The starting design was a 115-residue nanobody, modelled against a C-type lectin domain-containing protein from the mussel Mytilus.

Target sequence: MKYLILLPILCASCLPSEQLKRFVGSSDAGKTDPMLWMIINQLQASQTKITNLEHKVETKMSKLGEKLEAKISDLRDKDDKLNKKITDMEKKQMDNLGKQLSNFETKMRENSGKITDLKTDINLIKKYMKKNCNTGWKRFNNHCYMFRYDRLTWHQAKHECENNKAYLVKIETSAENRWISNEINFRARSSHGQIWIGLNDLVREGHFTWVGDNSSVGFSNWLSGEPNNHNGGEDCGAIQTNGRSTWNDNSCSHKTGYICEKHW

Starting nanobody: EVQLVESGGGLVQTGDSLRLSCAASGSISSDDIMAWFRQAPGKQRELVARVTDPDDIYYADFAKVRFTISRDTAKQTVYLQMSSLRPEDTAVYYCAVDQSDKEYWGQGTQVTVSS

This is the structural model for those sequences.
């Protein structure tokens, strides 16, 4: 508590020189120690220097603050300009890509139309140059054959052949079997294992006939041990894709590819 | 529009090996079927081998042991490595591609195996 009373005396720069003179002494100037007066004057000079330095530091700090704020403002302006340039560039790129995509889509539509026209022309030329088989049918001797790899039951495949004024293929010769074998082994994927032909025993169990004309099997190419009539169900004939193109019987409900035949 | 160019045919001796190559021009998908056929004089053209991918390869019985088909999808090229060649292998060998139900054929390369 006593140190708080002395603080004004120690802070000589906080008091006017006249107030400090009153504290040191009365109007009896002859009683003032010359040494004490010299010390007081030096303390005042030092306090003045400290006050001046404090002002200089405060002024320099204020000017530095102003410079920093100006630099920050300039950087914000540059950042805003840069962001605008980026946004404008992105819009320009999006617009250019949009135009390029539209042009590509137009060219694709034009080319698709040209491809369709060319396919039509090619089919007409094939019909003119090839005798008597429609587009999508292959000729062997006096017949036309359609090879299909969409997966149907035997009955569905029969129906599809009939919708094309054809029947599930009747294989009458070893040459025909070899020709068919070459076609299905070239085109069938390994997943097709077997391809439906016109063989069935639907009229009389265990007696296979050709669906197109109900004729008995003359030429045959059954796999060894076939037909086996496994489980006694309805059995339909298929040609295998993965070898000698031997024939196997299978449940008529299996879904696989098929071969249609017609005279032409 | 695929064009096929076979190469590597020629005259060789019984027991020799030969590698046929077929380069395709135009776009070939990895789903397209590439194949080798052969036709000897007076005989029906027959499939030798076909490939779509490494897991979907077929060989005719006469080719299973002695021939290897392979495909370089990046080069759009199919190869037929033939080993232990015999006079009965003498034929014109054709490259074929099936692309969406459209067949493309090369002009063929002659392979002649002398005894």

Residues are numbered sequentially along each chain, without an antibody numbering scheme. Every structure was computed, and every verdict of stronger, weaker or unchanged binding came from calculation, not experiment.

The nanobody lay against a target helix and its neighboring loops. Its Ile33, Ala35, Phe37, Leu47, Arg50, Asp98 and Glu103 surrounded the target's Phe186. In CDR3, Asp98, Asp101 and Glu103 formed salt bridges with the target's Arg187, while CDR1 reached Arg189 and CDR2 met Asn185. Each step altered the baseline, meaning the best design so far.

The first step was Thr52Asp in CDR2, where the threonine had only grazed the target's Arg189. The variant was inferior by the score and was set aside. It had no reliable pose, so contacts could not explain the result, but an acid near an arginine was evidently no guarantee of improvement.

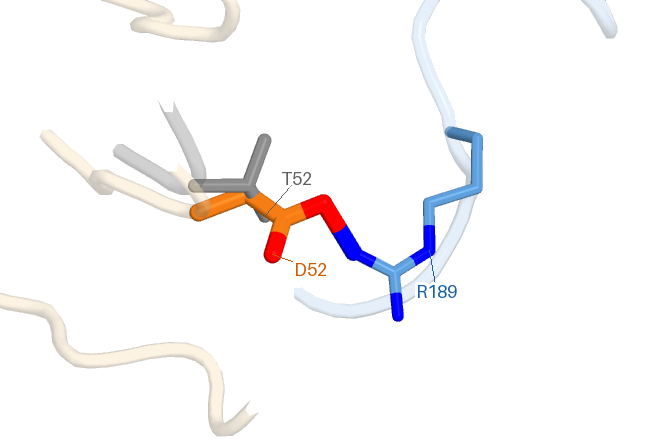
Thr52Asp beside the target's Arg189, with the old side chain gray, the new one orange and target residues blue. Here and below, any dashes link polar atoms that lie close in one sampled model; the text goes by what most predictions agree on, which may be fewer bonds.

Next came Asp98Ser in CDR3. The aspartate had rested against the target's Phe186 and Arg187, pairing with the latter's charge. The score was essentially unchanged, and the baseline stayed. Serine still touched Phe186 and hydrogen-bonded to Arg187. The binder's Ser100 gained a backbone hydrogen bond to that arginine, while Asp101 lost its salt bridge. A charge at position 98 appeared dispensable.

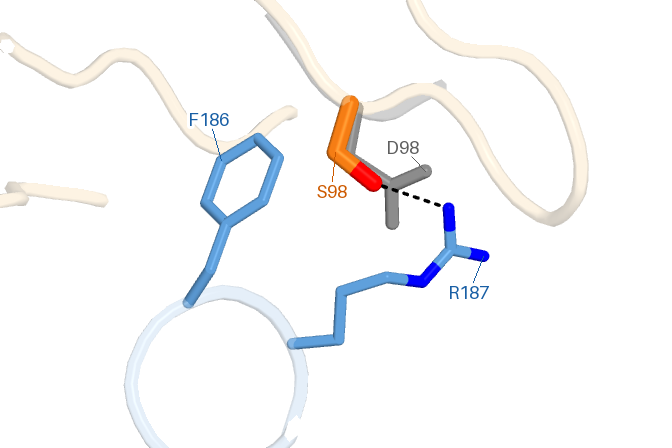
Asp98Ser with the target's Phe186 and Arg187.

Asp98Gly removed the same side chain altogether, along with its packing and salt bridge. The calculation favored this swap, and it entered the baseline. Glycine scarcely touched Phe186 or Arg187. Ser100 again bonded to Arg187 through its backbone, while Asp101 lost its bridge and the binder's Arg45 lost a backbone hydrogen bond to the target's Asn182. Since serine had also produced the Ser100 bond, the advantage more likely came from glycine's small size or backbone freedom.

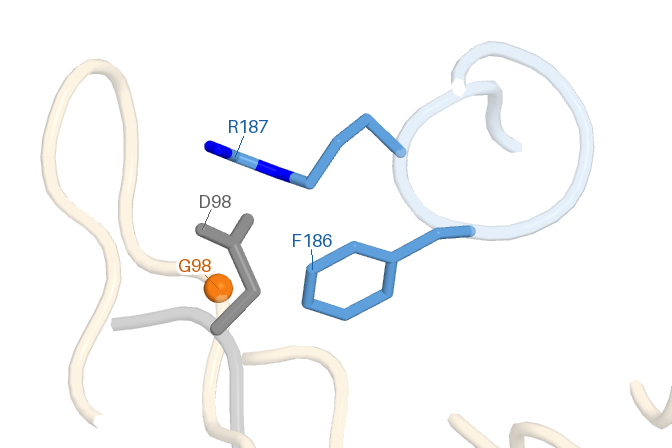
Asp98Gly with the target's Phe186 and Arg187.

Gly98Phe then put an aromatic ring where glycine had barely met the target's Phe186 and Arg187. It was strongly disfavored by the calculation and was dropped. No dependable pose emerged. Although aromatic rings can stack on both phenylalanine and arginine, this spot probably lacked room for one.

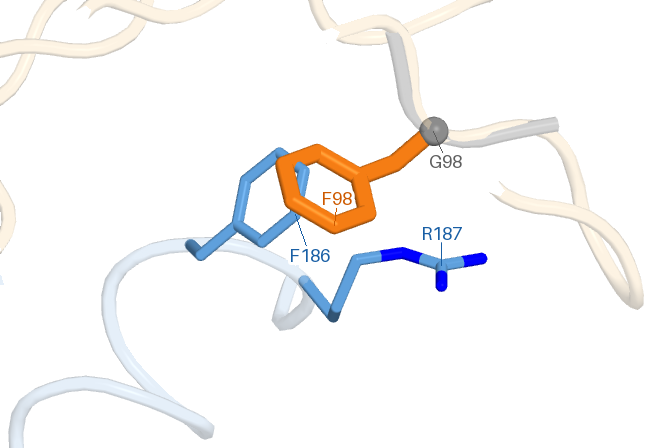
Gly98Phe, overlaid on the earlier pose, with the target's Phe186 and Arg187.

Glu103Gln changed a CDR3 residue that bridged the target's Lys138 and Arg187, touched Phe186 and lay near the like-charged Glu183. By the score it was far inferior, so glutamate stayed. The variant could not be placed with confidence. Glutamine keeps nearly the same shape without the charge, suggesting that attraction to the basic residues outweighed repulsion from Glu183.

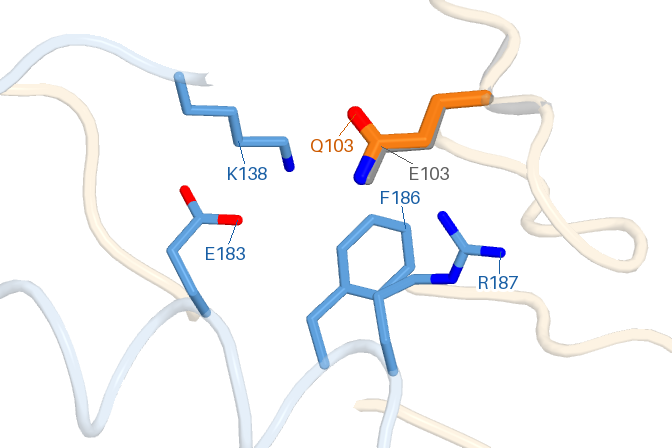
Glu103Gln, overlaid on the earlier pose, with the target's Lys138, Glu183, Phe186 and Arg187.

The next step combined Tyr58Leu/Val97Pro. Tyr58 in CDR2 had hydrogen-bonded to the target's Asn185 and lain against it, Asn242 and Gly243, while Val97 in CDR3 had just brushed Phe186. The pair was heavily disfavored and was discarded. Its pose was uncertain. Leucine lacks tyrosine's flat ring and hydroxyl, and proline restricts the backbone, so either could have been responsible.

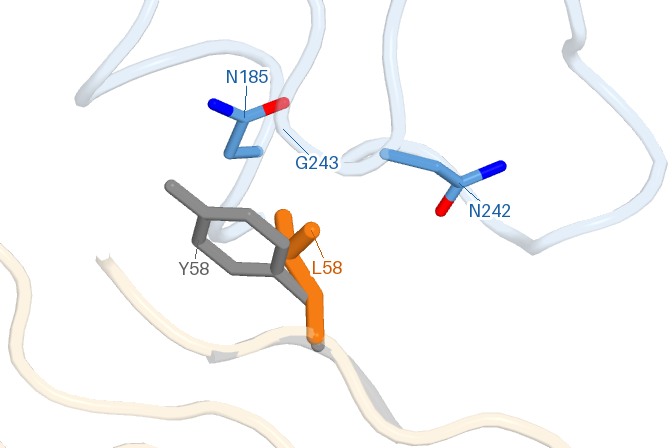
Tyr58Leu, overlaid on the earlier pose, with the target's Asn185, Asn242 and Gly243.

In Ile33Phe/Glu103Asp, the CDR1 isoleucine had been touching the target's Phe186, Arg187 and Arg189, and the glutamate had been bridging Lys138 and Arg187. This variant was superior by the score, and both swaps were carried forward. Each new residue kept its predecessor's partners. Elsewhere, the binder's Gln44 gained a hydrogen bond to Arg178, Arg45 recovered its bond to Asn182, and Arg50 bonded to the backbone of Phe186. A broader ring or a shorter acid may have seated the nanobody better, but this step could not separate them.

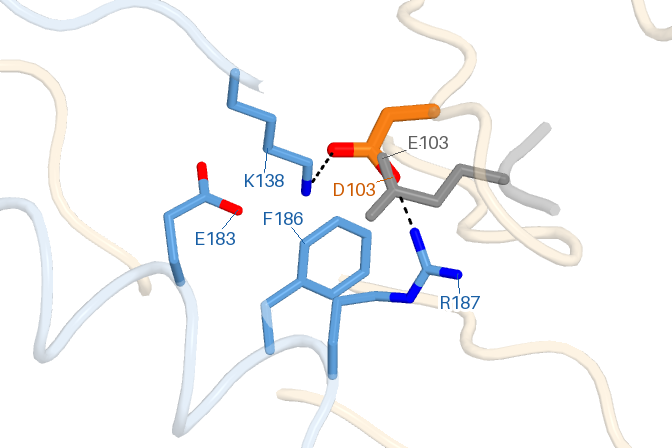
Glu103Asp with the target's Lys138, Glu183, Phe186 and Arg187.

Asp31Glu/Asp103Ser lengthened a CDR1 acid that paired with the target's Arg189 and neutralized the one bridging Lys138 and Arg187. The result was much inferior by the score, and neither swap was kept. There was no trustworthy pose. Losing the charge at 103 was a plausible cause, given the glutamine result, though Glu31 may have contributed.

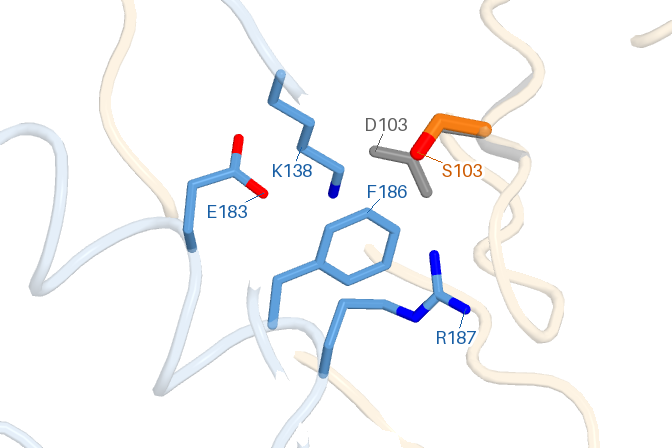
Asp103Ser, overlaid on the earlier pose, with the target's Lys138, Glu183, Phe186 and Arg187.

Asp53Leu replaced a CDR2 residue that also formed a salt bridge with the target's Arg189. The calculation rated it about level with the baseline, which was retained. Leucine made only slight contact with Arg189, and the binder's Asp56 lost its own bridge there. These charge pairs seemed to add little, perhaps because water competed for them.

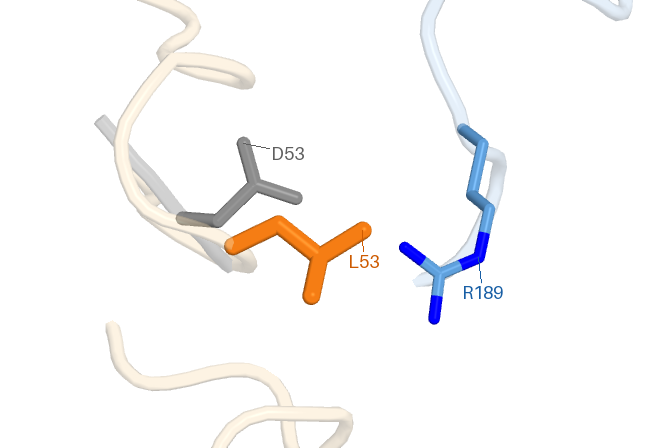
Asp53Leu with the target's Arg189.

Arg50Leu altered a CDR2 side chain that lay on the target's Phe186 and hydrogen-bonded to the backbone of Asn185, Phe186 and Ala188. The calculation disfavored it by a wide margin, and arginine remained. No convincing pose was found. Arginine can donate hydrogen bonds to the carbonyls exposed near a helix end, a role that leucine's side chain could not have filled.

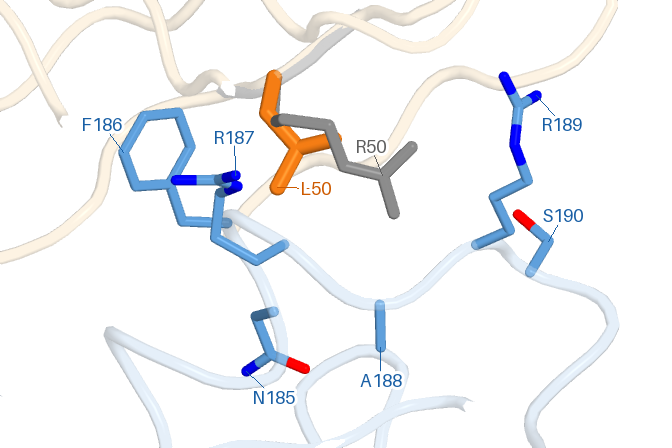
Arg50Leu, overlaid on the earlier pose, with the target's Asn185, Phe186, Arg187, Ala188, Arg189 and Ser190.

Phe33Leu exchanged the ring lying against the target's Phe186, Arg187 and Arg189 for a branched side chain. It proved far inferior by the score and was rejected. Leucine still met Phe186 and Arg187 but missed Arg189, and the binder's Thr52, Asp53 and Asp56 each lost an interaction with that arginine. The ring may have helped hold Arg189 within reach of CDR2.

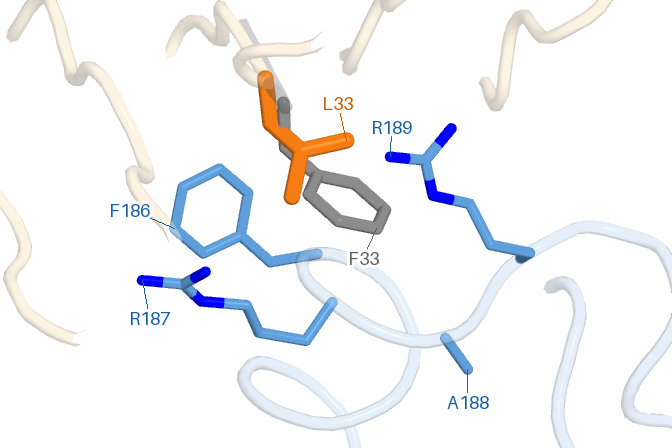
Phe33Leu with the target's Phe186, Arg187, Ala188 and Arg189.

Asp56Pro changed a well-connected CDR2 residue, which packed and paired with the target's Arg189 and hydrogen-bonded to the side chain and backbone of Ser190. The swap was favored by the calculation and joined the baseline. Proline itself hardly touched Ser190. The binder's Asp53 traded its salt bridge to Arg189 for a backbone hydrogen bond, and Asp55 settled against that arginine. Gln44 bonded to the backbone of the target's Ala175, while Arg50 lost its bond to Phe186. Proline probably helped by shaping the loop for its neighbors.

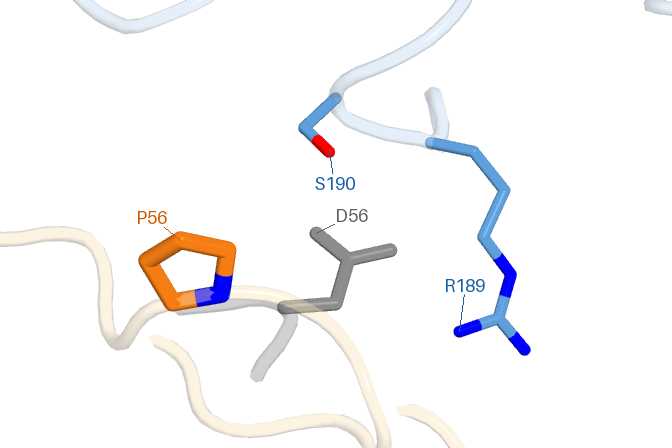
Asp56Pro with the target's Arg189 and Ser190.

Pro56Leu followed, at a position now only skimming the target's Ser190. It was sharply disfavored, so proline stayed. The model gave no secure pose. That so light a contact mattered so much suggested that proline's value lay in backbone constraint rather than hydrophobicity.

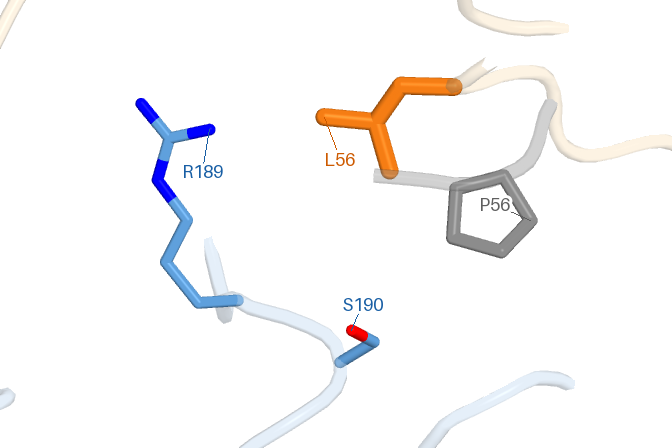
Pro56Leu, overlaid on the earlier pose, with the target's Arg189 and Ser190.

Val97Pro/Gly98Ser changed adjacent CDR3 residues, both in faint contact with the target's Phe186, the glycine also with Arg187. The score placed the pair far below the baseline, and it was abandoned. Its pose was unresolved. Pro97 had now appeared in two poor variants but never alone, and serine had earlier fared less well than glycine, so the blame could not be assigned.

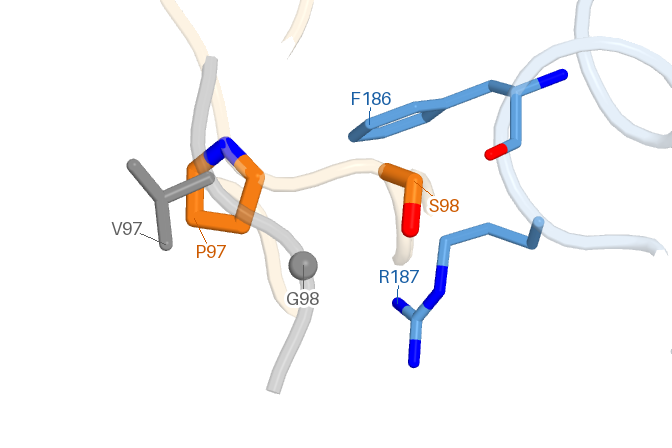
Val97Pro/Gly98Ser, overlaid on the earlier pose, with the target's Phe186 and Arg187.

Phe33Ile restored the original residue in place of the ring contacting the target's Phe186, Arg187 and Arg189. It was inferior by the score, and phenylalanine was kept. Isoleucine missed Arg189 here. The binder's Asp55 gained contacts with Ser190, but Gln44 lost its packing against Trp179 and Leu47 against Asn182. This isolated a benefit of Phe33 in this background, probably from its broader surface, while the separate effect of Glu103Asp remained unknown.

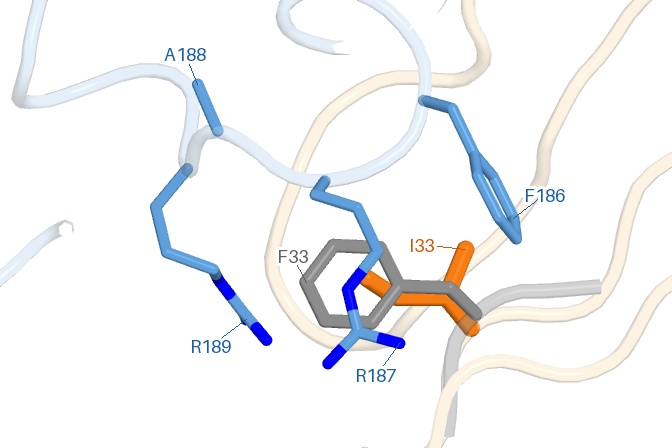
Phe33Ile with the target's Phe186, Arg187, Ala188 and Arg189.

The best design overall carried Ile33Phe/Asp56Pro/Asp98Gly/Glu103Asp. It was far superior to the start by the score, and its interface was predicted with confidence.

Final nanobody: EVQLVESGGGLVQTGDSLRLSCAASGSISSDDFMAWFRQAPGKQRELVARVTDPDPIYYADFAKVRFTISRDTAKQTVYLQMSSLRPEDTAVYYCAVGQSDKDYWGQGTQVTVSS

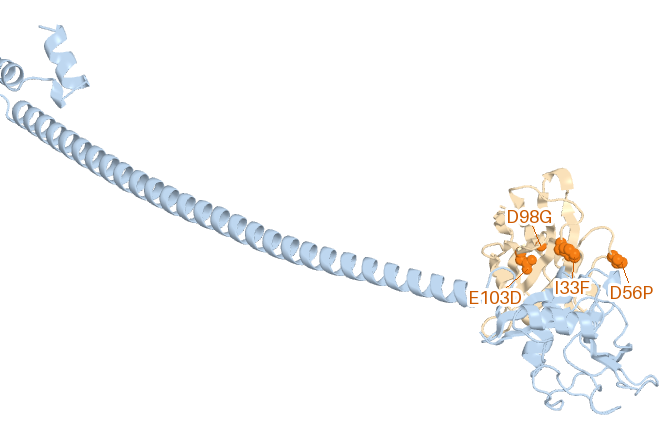
The final complex, with the target pale blue, the binder pale orange and the side chains that differ from the start as orange spheres.

Against this target, the predictions favored enclosing Phe186 with the binder's Phe33, Ala35, Phe37, Leu47, Arg50 and Ala96. They preferred an aromatic ring at 33 that also reached Arg187 and Arg189, an arginine at 50 bonding to the target's backbone, and an acid at 103 between Lys138 and Arg187. Glycine at 98 and proline at 56 were favored despite little direct contact, probably for the loop shapes they allowed. Tyr58 and framework residues 44, 45 and 47 extended the modelled interface, though none was tested alone.

The predictions argued against bulk at 98, a neutral residue at 103, leucine at 33, 50 or 56, aspartate at 52 and, less certainly, proline at 97. Salt bridges from 53, 56 and 98 were expendable, so the calculation seemed to reward close fit and well-placed charge over simply adding acids near the target's arginines.